User: An arginine in one of the target's loops meets both chains of my starting antibody Fv. The target is a bacterial DUF6948 domain-containing protein. What surrounds that arginine?

Target: MTTQQQENQQGRPVLVTTAHRGVFFGYANATDGETITLTRARLCVYWSPKLRGFMGLAAHGPDADCRIGPAADITLRAITSVVEVAAEAVARFEAAPWR

Starting Fv: VH: EVQLVESGGGLVQPGGSLRLSCAASGFTFSSYIMNWVRQAPGKGLEWVGEIYNSGHGSTTHYAESVKGRFTISRDDSKNSLYLQMNSLKTEDTAVYYCARDDYEGDGFDFTYSPDAPWGQGTTVTVSS VL: DIVMTQTPLSLSVTPGQPASISCKSSQSLTLGDSDVTLNWVLQKPGQSPQRLIYEASNRASGVPDRFSGSGSGTDFTLKISRVEAEDVGVYYCMQDLSKQTFGQGTKLEIK

In silico complex, binder last:
Amino acid sequence: MTTQQQENQQGRPVLVTTAHRGVFFGYANATDGETITLTRARLCVYWSPKLRGFMGLAAHGPDADCRIGPAADITLRAITSVVEVAAEAVARFEAAPWR
Amino acid sequence: EVQLVESGGGLVQPGGSLRLSCAASGFTFSSYIMNWVRQAPGKGLEWVGEIYNSGHGSTTHYAESVKGRFTISRDDSKNSLYLQMNSLKTEDTAVYYCARDDYEGDGFDFTYSPDAPWGQGTTVTVSS
Amino acid sequence: DIVMTQTPLSLSVTPGQPASISCKSSQSLTLGDSDVTLNWVLQKPGQSPQRLIYEASNRASGVPDRFSGSGSGTDFTLKISRVEAEDVGVYYCMQDLSKQTFGQGTKLEIK
């Protein structure tokens, strides 16, 4: 079946915003609902102002000044956007340590 | 009107210390990244370092040439940016400029302000 | 760090003629689909630096329309369609995506 080395085949990498200004990086199989289930989701606590907002975070990924929380599976409610994450940004999210 | 005014330059011997100041007005100082940039006599512009706005923890970064010797700080209540320079070398001789970044925001919303001013500069001379 | 390389480093132009300056970065300066963290700065003799172009192609306030910028990714160009005497000085490209780094500068002179 699926394995961890094939994680991109199990879901699409996305950045999800919520009504209370939460920002989560994670992997989703479905993105068209009023809720979204993310696997290995990480809260983006804050990110460099040079990224020019969460759209830039989705395009570039975190640098050393960003704080990205530990991974957990989550179902988010009251979502406001689902943003596609660029391939290079995914690599930076995967490399980001919990701080 | 947006203004940046540097001060504190002067003549200092190698190994000495000097503290530069930059007074800001005409914008919300606490919302912007601030930079120090220098220019040695007859040379090009060289970035010295930056300090983030307080909403991003006032994190600092430095050029390798000054790391460990220079410290950038800010006092948002006084609209002031500072550069503490220690263990000065002759190669630190330059005009030092204070500069503001283009972006103001909190990570969700931002305002782009492309009229980011440069200050007039203050001269630091390091010689024996 | 992101390295910025300008060519040429010196340019001598007859008044009224065009000028073109190239800037290359060691890493892409494009953020997302369209945002470009590339600036052009002019330092006239005896003056502080001043912004000419931001976001690769947008003229700063008060900059004449004979100045234009273009490019994306790693390759950028500043063009002056008709050089005037007041355009003399040193032109720098500068990125602000990661820290802030400048090109070496291009000195423009009137011949």

Advisor: Numbering each chain sequentially, rather than by antibody convention, that is target Arg52. It touches heavy-chain Tyr103 and Phe110 and forms a salt bridge with light-chain Asp96. All structures and outcomes here are computed predictions, untested by experiment.

User: For the first round, should I prioritize heavy-chain phenylalanine 110 to tyrosine with light-chain threonine 37 to tyrosine?

Advisor: No particular reason; predicted binding is about the same, so the start remains the baseline. Heavy-chain Tyr110 in CDR-H3 still rests against target Arg52. Light-chain Tyr37 in CDR-L1 adds a hydrogen bond to the target's Lys50 backbone, but heavy-chain bonds to target Ser48 and Asp65 disappear.

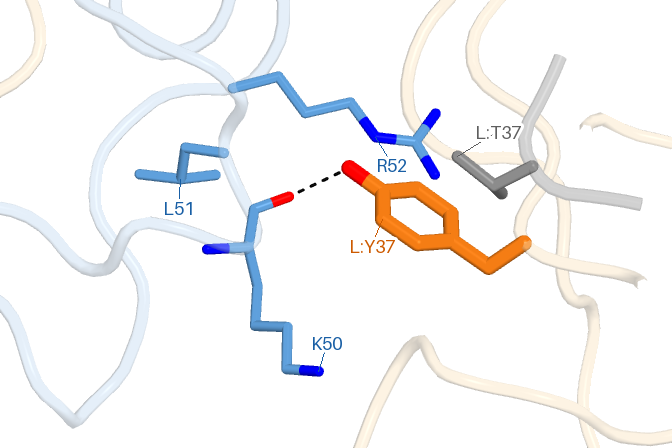
Light-chain threonine 37 (gray) to tyrosine (orange), with target Lys50, Leu51 and Arg52 (blue). In every panel, a dashed line is a polar contact in that particular model; only those that persist from model to model count as bonds in the text.

User: Which way does binding move with heavy-chain tyrosine 103 to aspartate plus light-chain leucine 31 to methionine?

Advisor: Downward: predicted binding deteriorates. The original tyrosine hydrogen-bonds to target Arg52, while the leucine contacts target Leu51, Arg52, Gly56 and His60. The variant cannot be placed reliably, so contacts cannot explain the decline.

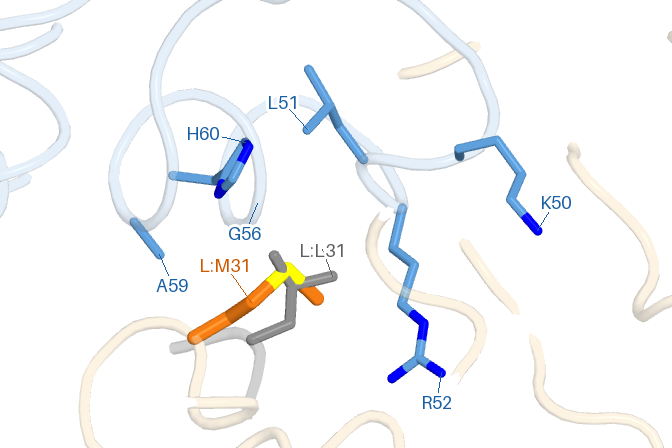
Light-chain leucine 31 to methionine, with target Leu51, Arg52, Gly56 and His60.

User: How do heavy-chain glutamate 50 to alanine and glycine 107 to isoleucine affect the bound state?

Advisor: It is predicted to be destabilised. The CDR-H2 glutamate pairs with target Lys50, and the CDR-H3 glycine bonds backbone to backbone with target Phe54. Alanine cannot keep that salt bridge, but the new arrangement is uncertain and either mutation could be responsible.

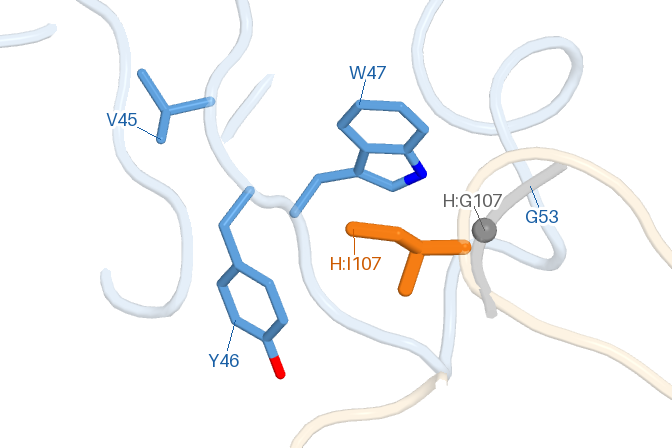
Heavy-chain glycine 107 to isoleucine, with target Val45, Tyr46, Trp47 and Gly53.

User: Should I prioritize light-chain threonine 37 to tyrosine alone?

Advisor: Yes; predicted binding rises sharply, making this the baseline. Threonine only grazes target Arg52, whereas tyrosine lies against Lys50 and Arg52, hydrogen-bonding to the lysine's backbone and to the arginine. Its reach probably helps. Heavy-chain Tyr112 also takes over from Tyr103 at that arginine. By comparison, heavy-chain Tyr110 appears to cancel this gain in the first round.

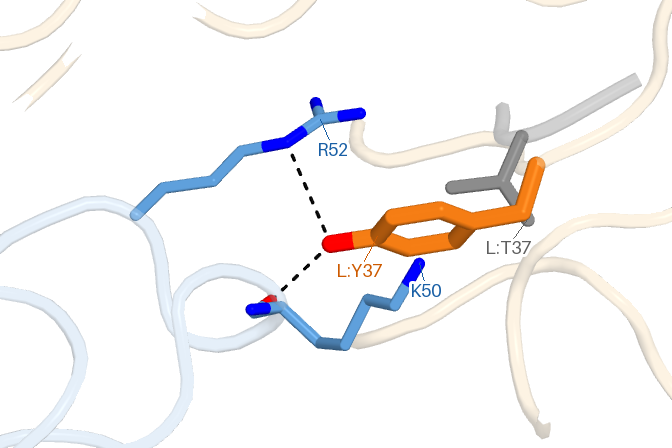
Light-chain threonine 37 to tyrosine, with target Lys50 and Arg52, the old binder overlaid on the new pose.

User: Which direction does binding take with light-chain tyrosine 37 to aspartate?

Advisor: Steeply downward, in the prediction. Aspartate loses the hydrogen bonds and scarcely reaches target Arg52. A complementary charge apparently cannot replace the long aromatic side chain.

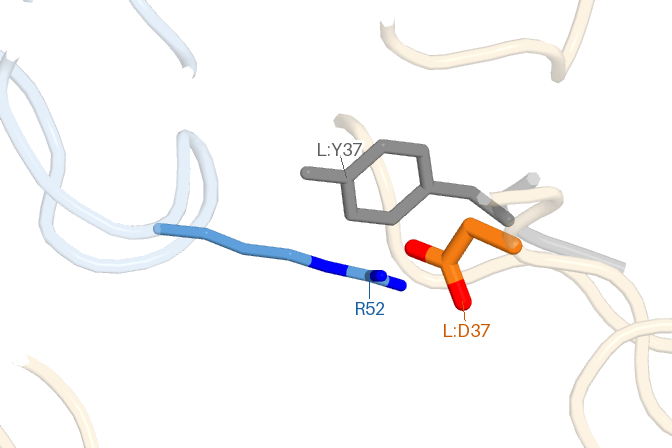
Light-chain tyrosine 37 to aspartate, with target Arg52, the old binder overlaid on the new pose.

User: What does heavy-chain tyrosine 112 to arginine do to the bound state?

Advisor: The modelled complex is greatly destabilised. This CDR-H3 tyrosine's packing and hydrogen bond with target Arg52 give way to neighbouring positive charges, which probably repel. Heavy-chain bonds to target Asp65 also vanish.

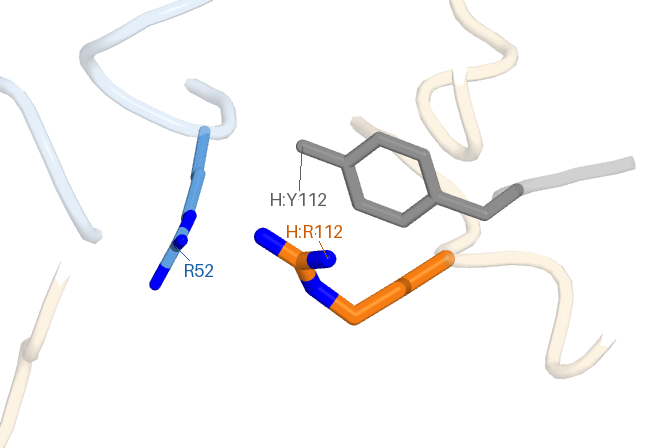
Heavy-chain tyrosine 112 to arginine, with target Arg52.

User: Is heavy-chain isoleucine 33 to threonine worth prioritizing?

Advisor: Yes; predicted binding rises, and this becomes the baseline. The smaller CDR-H1 residue eases away from target Pro49. Heavy-chain Tyr103 regains contact with target Arg52 and light-chain Asp35 bonds to target His60, although light-chain Tyr37 loses its bond to the arginine. The benefit may be indirect.

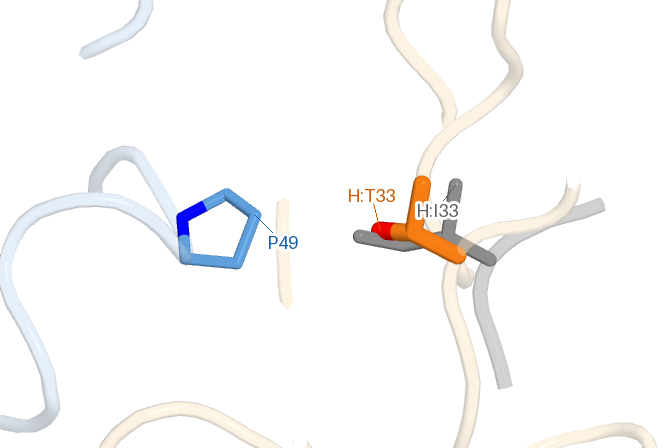
Heavy-chain isoleucine 33 to threonine, with target Pro49.

User: Where does binding go with heavy-chain glycine 105 to aspartate plus tyrosine 112 to glutamate?

Advisor: Upward: predicted binding improves greatly, and both join the baseline. Neither original residue holds a steady contact by this round. The aspartate only brushes target Pro49 and Gly53, the glutamate has no lasting partner, and heavy-chain Gly107 loses its bond to target Phe54. Contacts do not explain the gain; extra negative charge may suit this basic site, but neither mutation is isolated.

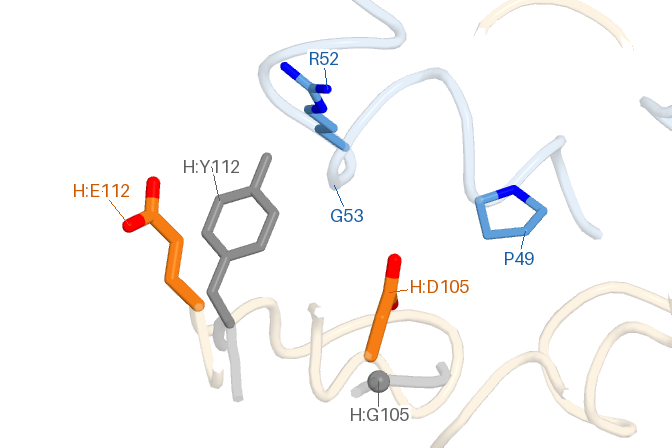
Heavy-chain glycine 105 to aspartate and tyrosine 112 to glutamate, with target Pro49, Arg52 and Gly53.

User: How does the bound state respond to heavy-chain tyrosine 103 to valine?

Advisor: It is destabilised in the model. Valine gives up the hydrogen bond and packing with target Arg52, probably because it is short and lacks a hydroxyl. The baseline's salt bridge from heavy-chain Asp109 to target Arg21 goes too.

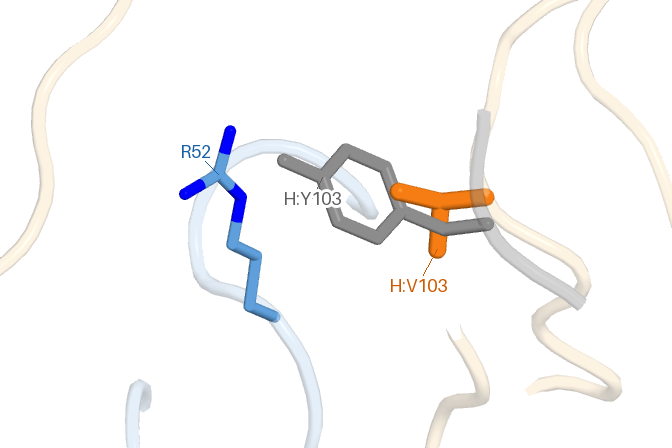
Heavy-chain tyrosine 103 to valine, with target Arg52.

User: Should I prioritize light-chain valine 36 to leucine?

Advisor: No particular reason; expected binding is essentially unchanged, and valine stays. Both hydrogen-bond to target Arg52 through their CDR-L1 backbone, which may explain the tolerance.

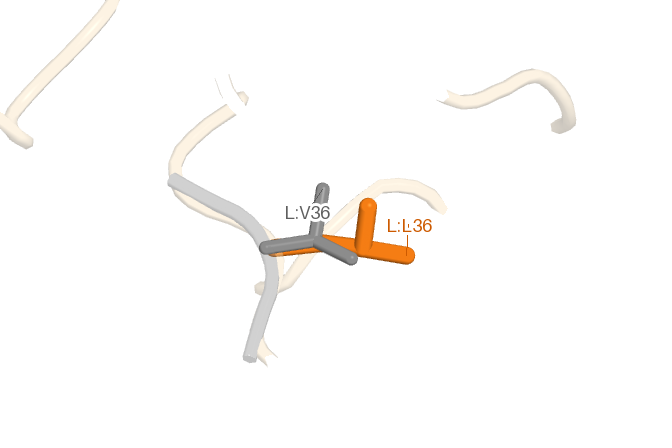
Light-chain valine 36 to leucine, with no target residue close enough to draw.

User: Which way does heavy-chain phenylalanine 110 to glutamate shift binding?

Advisor: Downward: predicted binding deteriorates badly. Glutamate still meets target Arg52 but leaves Gly53. Light-chain Val36 loses its bond to that arginine, and heavy-chain Asp109 its bridge to target Arg21. This spot seems to need a nonpolar ring more than an opposite charge.

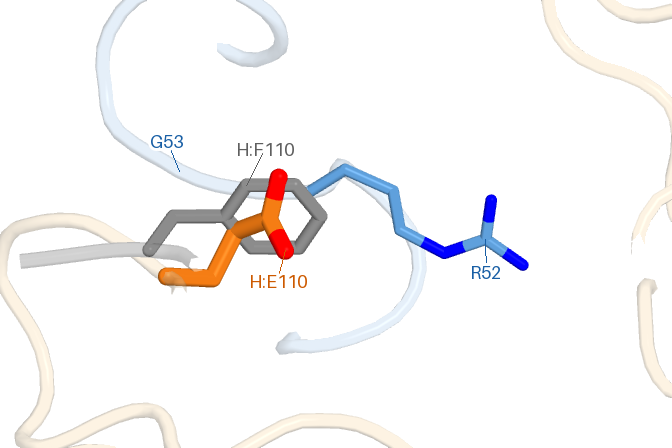
Heavy-chain phenylalanine 110 to glutamate, with target Arg52 and Gly53.

User: How would you characterise the bound state with heavy-chain glycine 107 to isoleucine and light-chain lysine 99 to isoleucine?

Advisor: Strongly destabilised, by prediction. The heavy-chain isoleucine presses against target Trp47, which glycine hardly reaches, but the CDR-L3 position loses its backbone bond to target Lys50. Heavy-chain Asp109 also stops pairing with target Arg21. The mutations' effects cannot be separated.

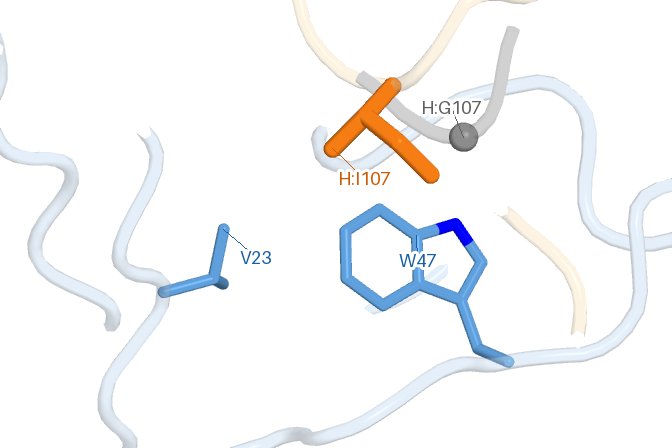
Heavy-chain glycine 107 to isoleucine, with target Val23 and Trp47.

User: Does light-chain aspartate 35 to glycine deserve priority?

Advisor: No, deprioritize it; predicted binding falls. The hydrogen bond to target His60 disappears, as does the one from light-chain Val36 to target Arg52. Glycine may also loosen CDR-L1.

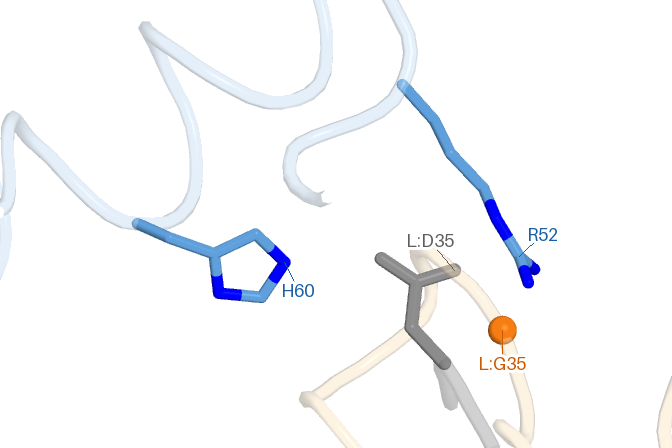
Light-chain aspartate 35 to glycine, with target Arg52 and His60.

User: Does light-chain leucine 97 to glutamine move binding either way?

Advisor: No clear change is predicted, so the baseline stands. Either CDR-L3 residue merely skims target Lys50, suggesting a peripheral position.

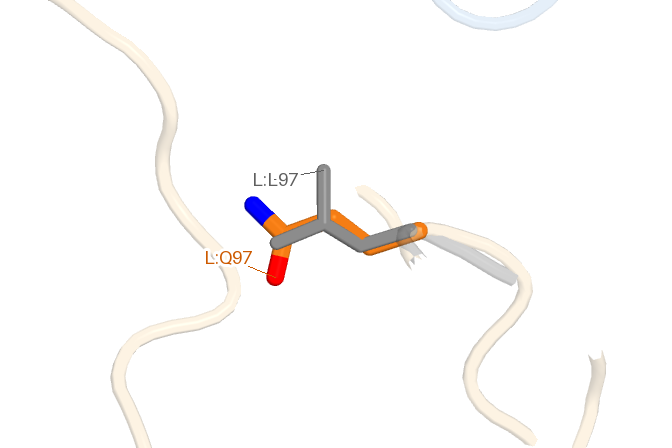
Light-chain leucine 97 to glutamine, with no target residue close enough to draw.

User: What happens to the bound state with heavy-chain tyrosine 52 to serine and threonine 59 to lysine?

Advisor: It is predicted to be much less stable. In CDR-H2, serine keeps contact with target Pro49 but drops tyrosine's packing and hydrogen bond with Asp65. Lysine lies against target Tyr46 and Asp65, where threonine only grazes the latter. Losing the tyrosine may outweigh that, though neither mutation appears alone.

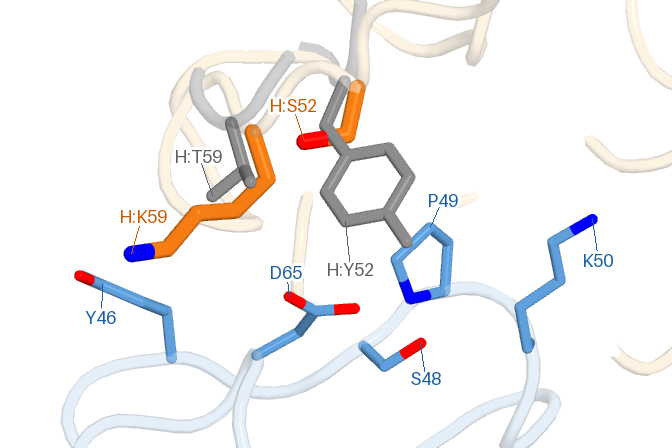
Heavy-chain tyrosine 52 to serine and threonine 59 to lysine, with target Tyr46, Pro49 and Asp65.

User: Should I prioritize heavy-chain aspartate 106 to phenylalanine with phenylalanine 110 to tyrosine?

Advisor: No; computed binding falls steeply. Target Arg21 loses its salt bridges with heavy-chain Asp106 and Asp109, while the new tyrosine contacts target Arg52 but not Gly53. Both mutations may contribute.

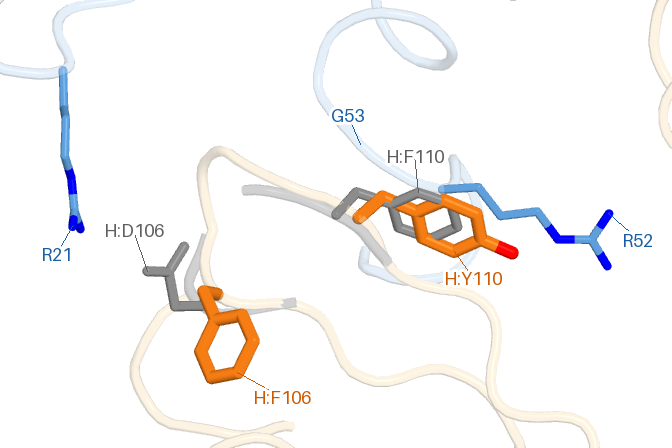
Heavy-chain aspartate 106 to phenylalanine and phenylalanine 110 to tyrosine, with target Arg21, Arg52 and Gly53.

User: What direction does binding take with light-chain leucine 31 to lysine?

Advisor: Predicted binding stays about level, and leucine is kept. Both rest against target His60, so lysine's hydrocarbon stretch may stand in for leucine.

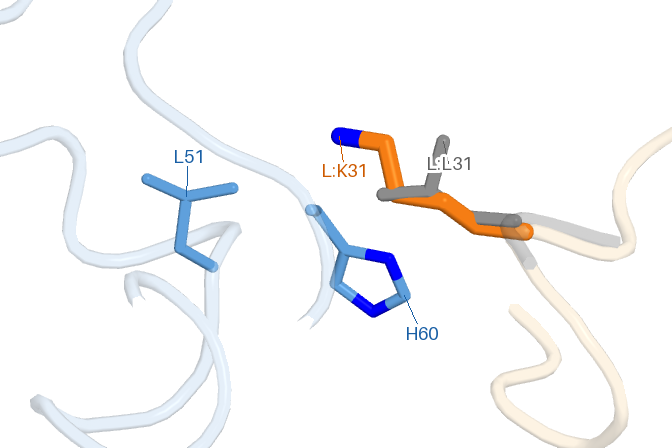
Light-chain leucine 31 to lysine, with target Leu51 and His60.

User: Which design ranks best overall?

Advisor: The one combining light-chain Tyr37 with heavy-chain Thr33, Asp105 and Glu112. It is predicted to bind far better than the start, with a confidently modelled interface.

Its sequence: VH: EVQLVESGGGLVQPGGSLRLSCAASGFTFSSYTMNWVRQAPGKGLEWVGEIYNSGHGSTTHYAESVKGRFTISRDDSKNSLYLQMNSLKTEDTAVYYCARDDYEDDGFDFTESPDAPWGQGTTVTVSS VL: DIVMTQTPLSLSVTPGQPASISCKSSQSLTLGDSDVYLNWVLQKPGQSPQRLIYEASNRASGVPDRFSGSGSGTDFTLKISRVEAEDVGVYYCMQDLSKQTFGQGTKLEIK

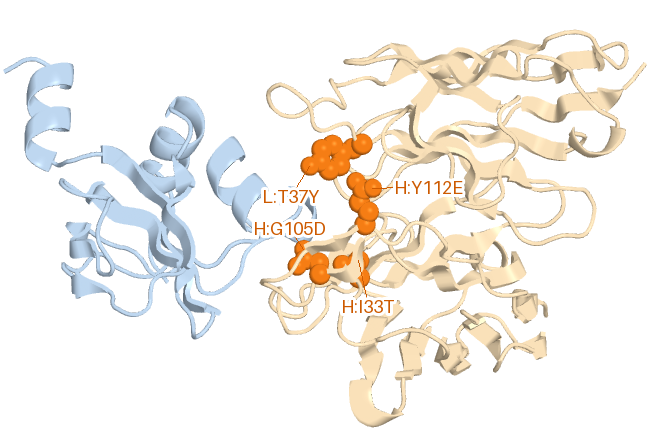
The final complex, with the target pale blue, the binder pale orange and side chains differing from the start as orange spheres.

User: What does this target want from a binder?

Advisor: The predictions favor aromatic side chains around target Arg52: tyrosines at light-chain 37 and heavy-chain 103, and phenylalanine at heavy-chain 110. Light-chain Glu55 supplies the salt bridge there.

They also favor an acidic CDR-H3, with heavy-chain Asp106 and Asp109 pairing with target Arg21, and heavy-chain Asp105 and Glu112 taken together. Small, polar threonine is preferred to isoleucine at heavy-chain 33. In the best model, heavy-chain Glu50 pairs with target Lys50, heavy-chain Tyr52 bonds to target Asp65, light-chain Asp35 bonds to target His60, and heavy-chain Phe108 covers target Val23 and Phe54.

Light-chain positions 31, 36 and 97 show some tolerance. The predictions argue against positive charge at heavy-chain 112, glycine at light-chain 35 and, less certainly, bulk at heavy-chain 107 or tyrosine at heavy-chain 110. Above all, they favor adding negative charge only where the rings that hold target Arg52 stay in place.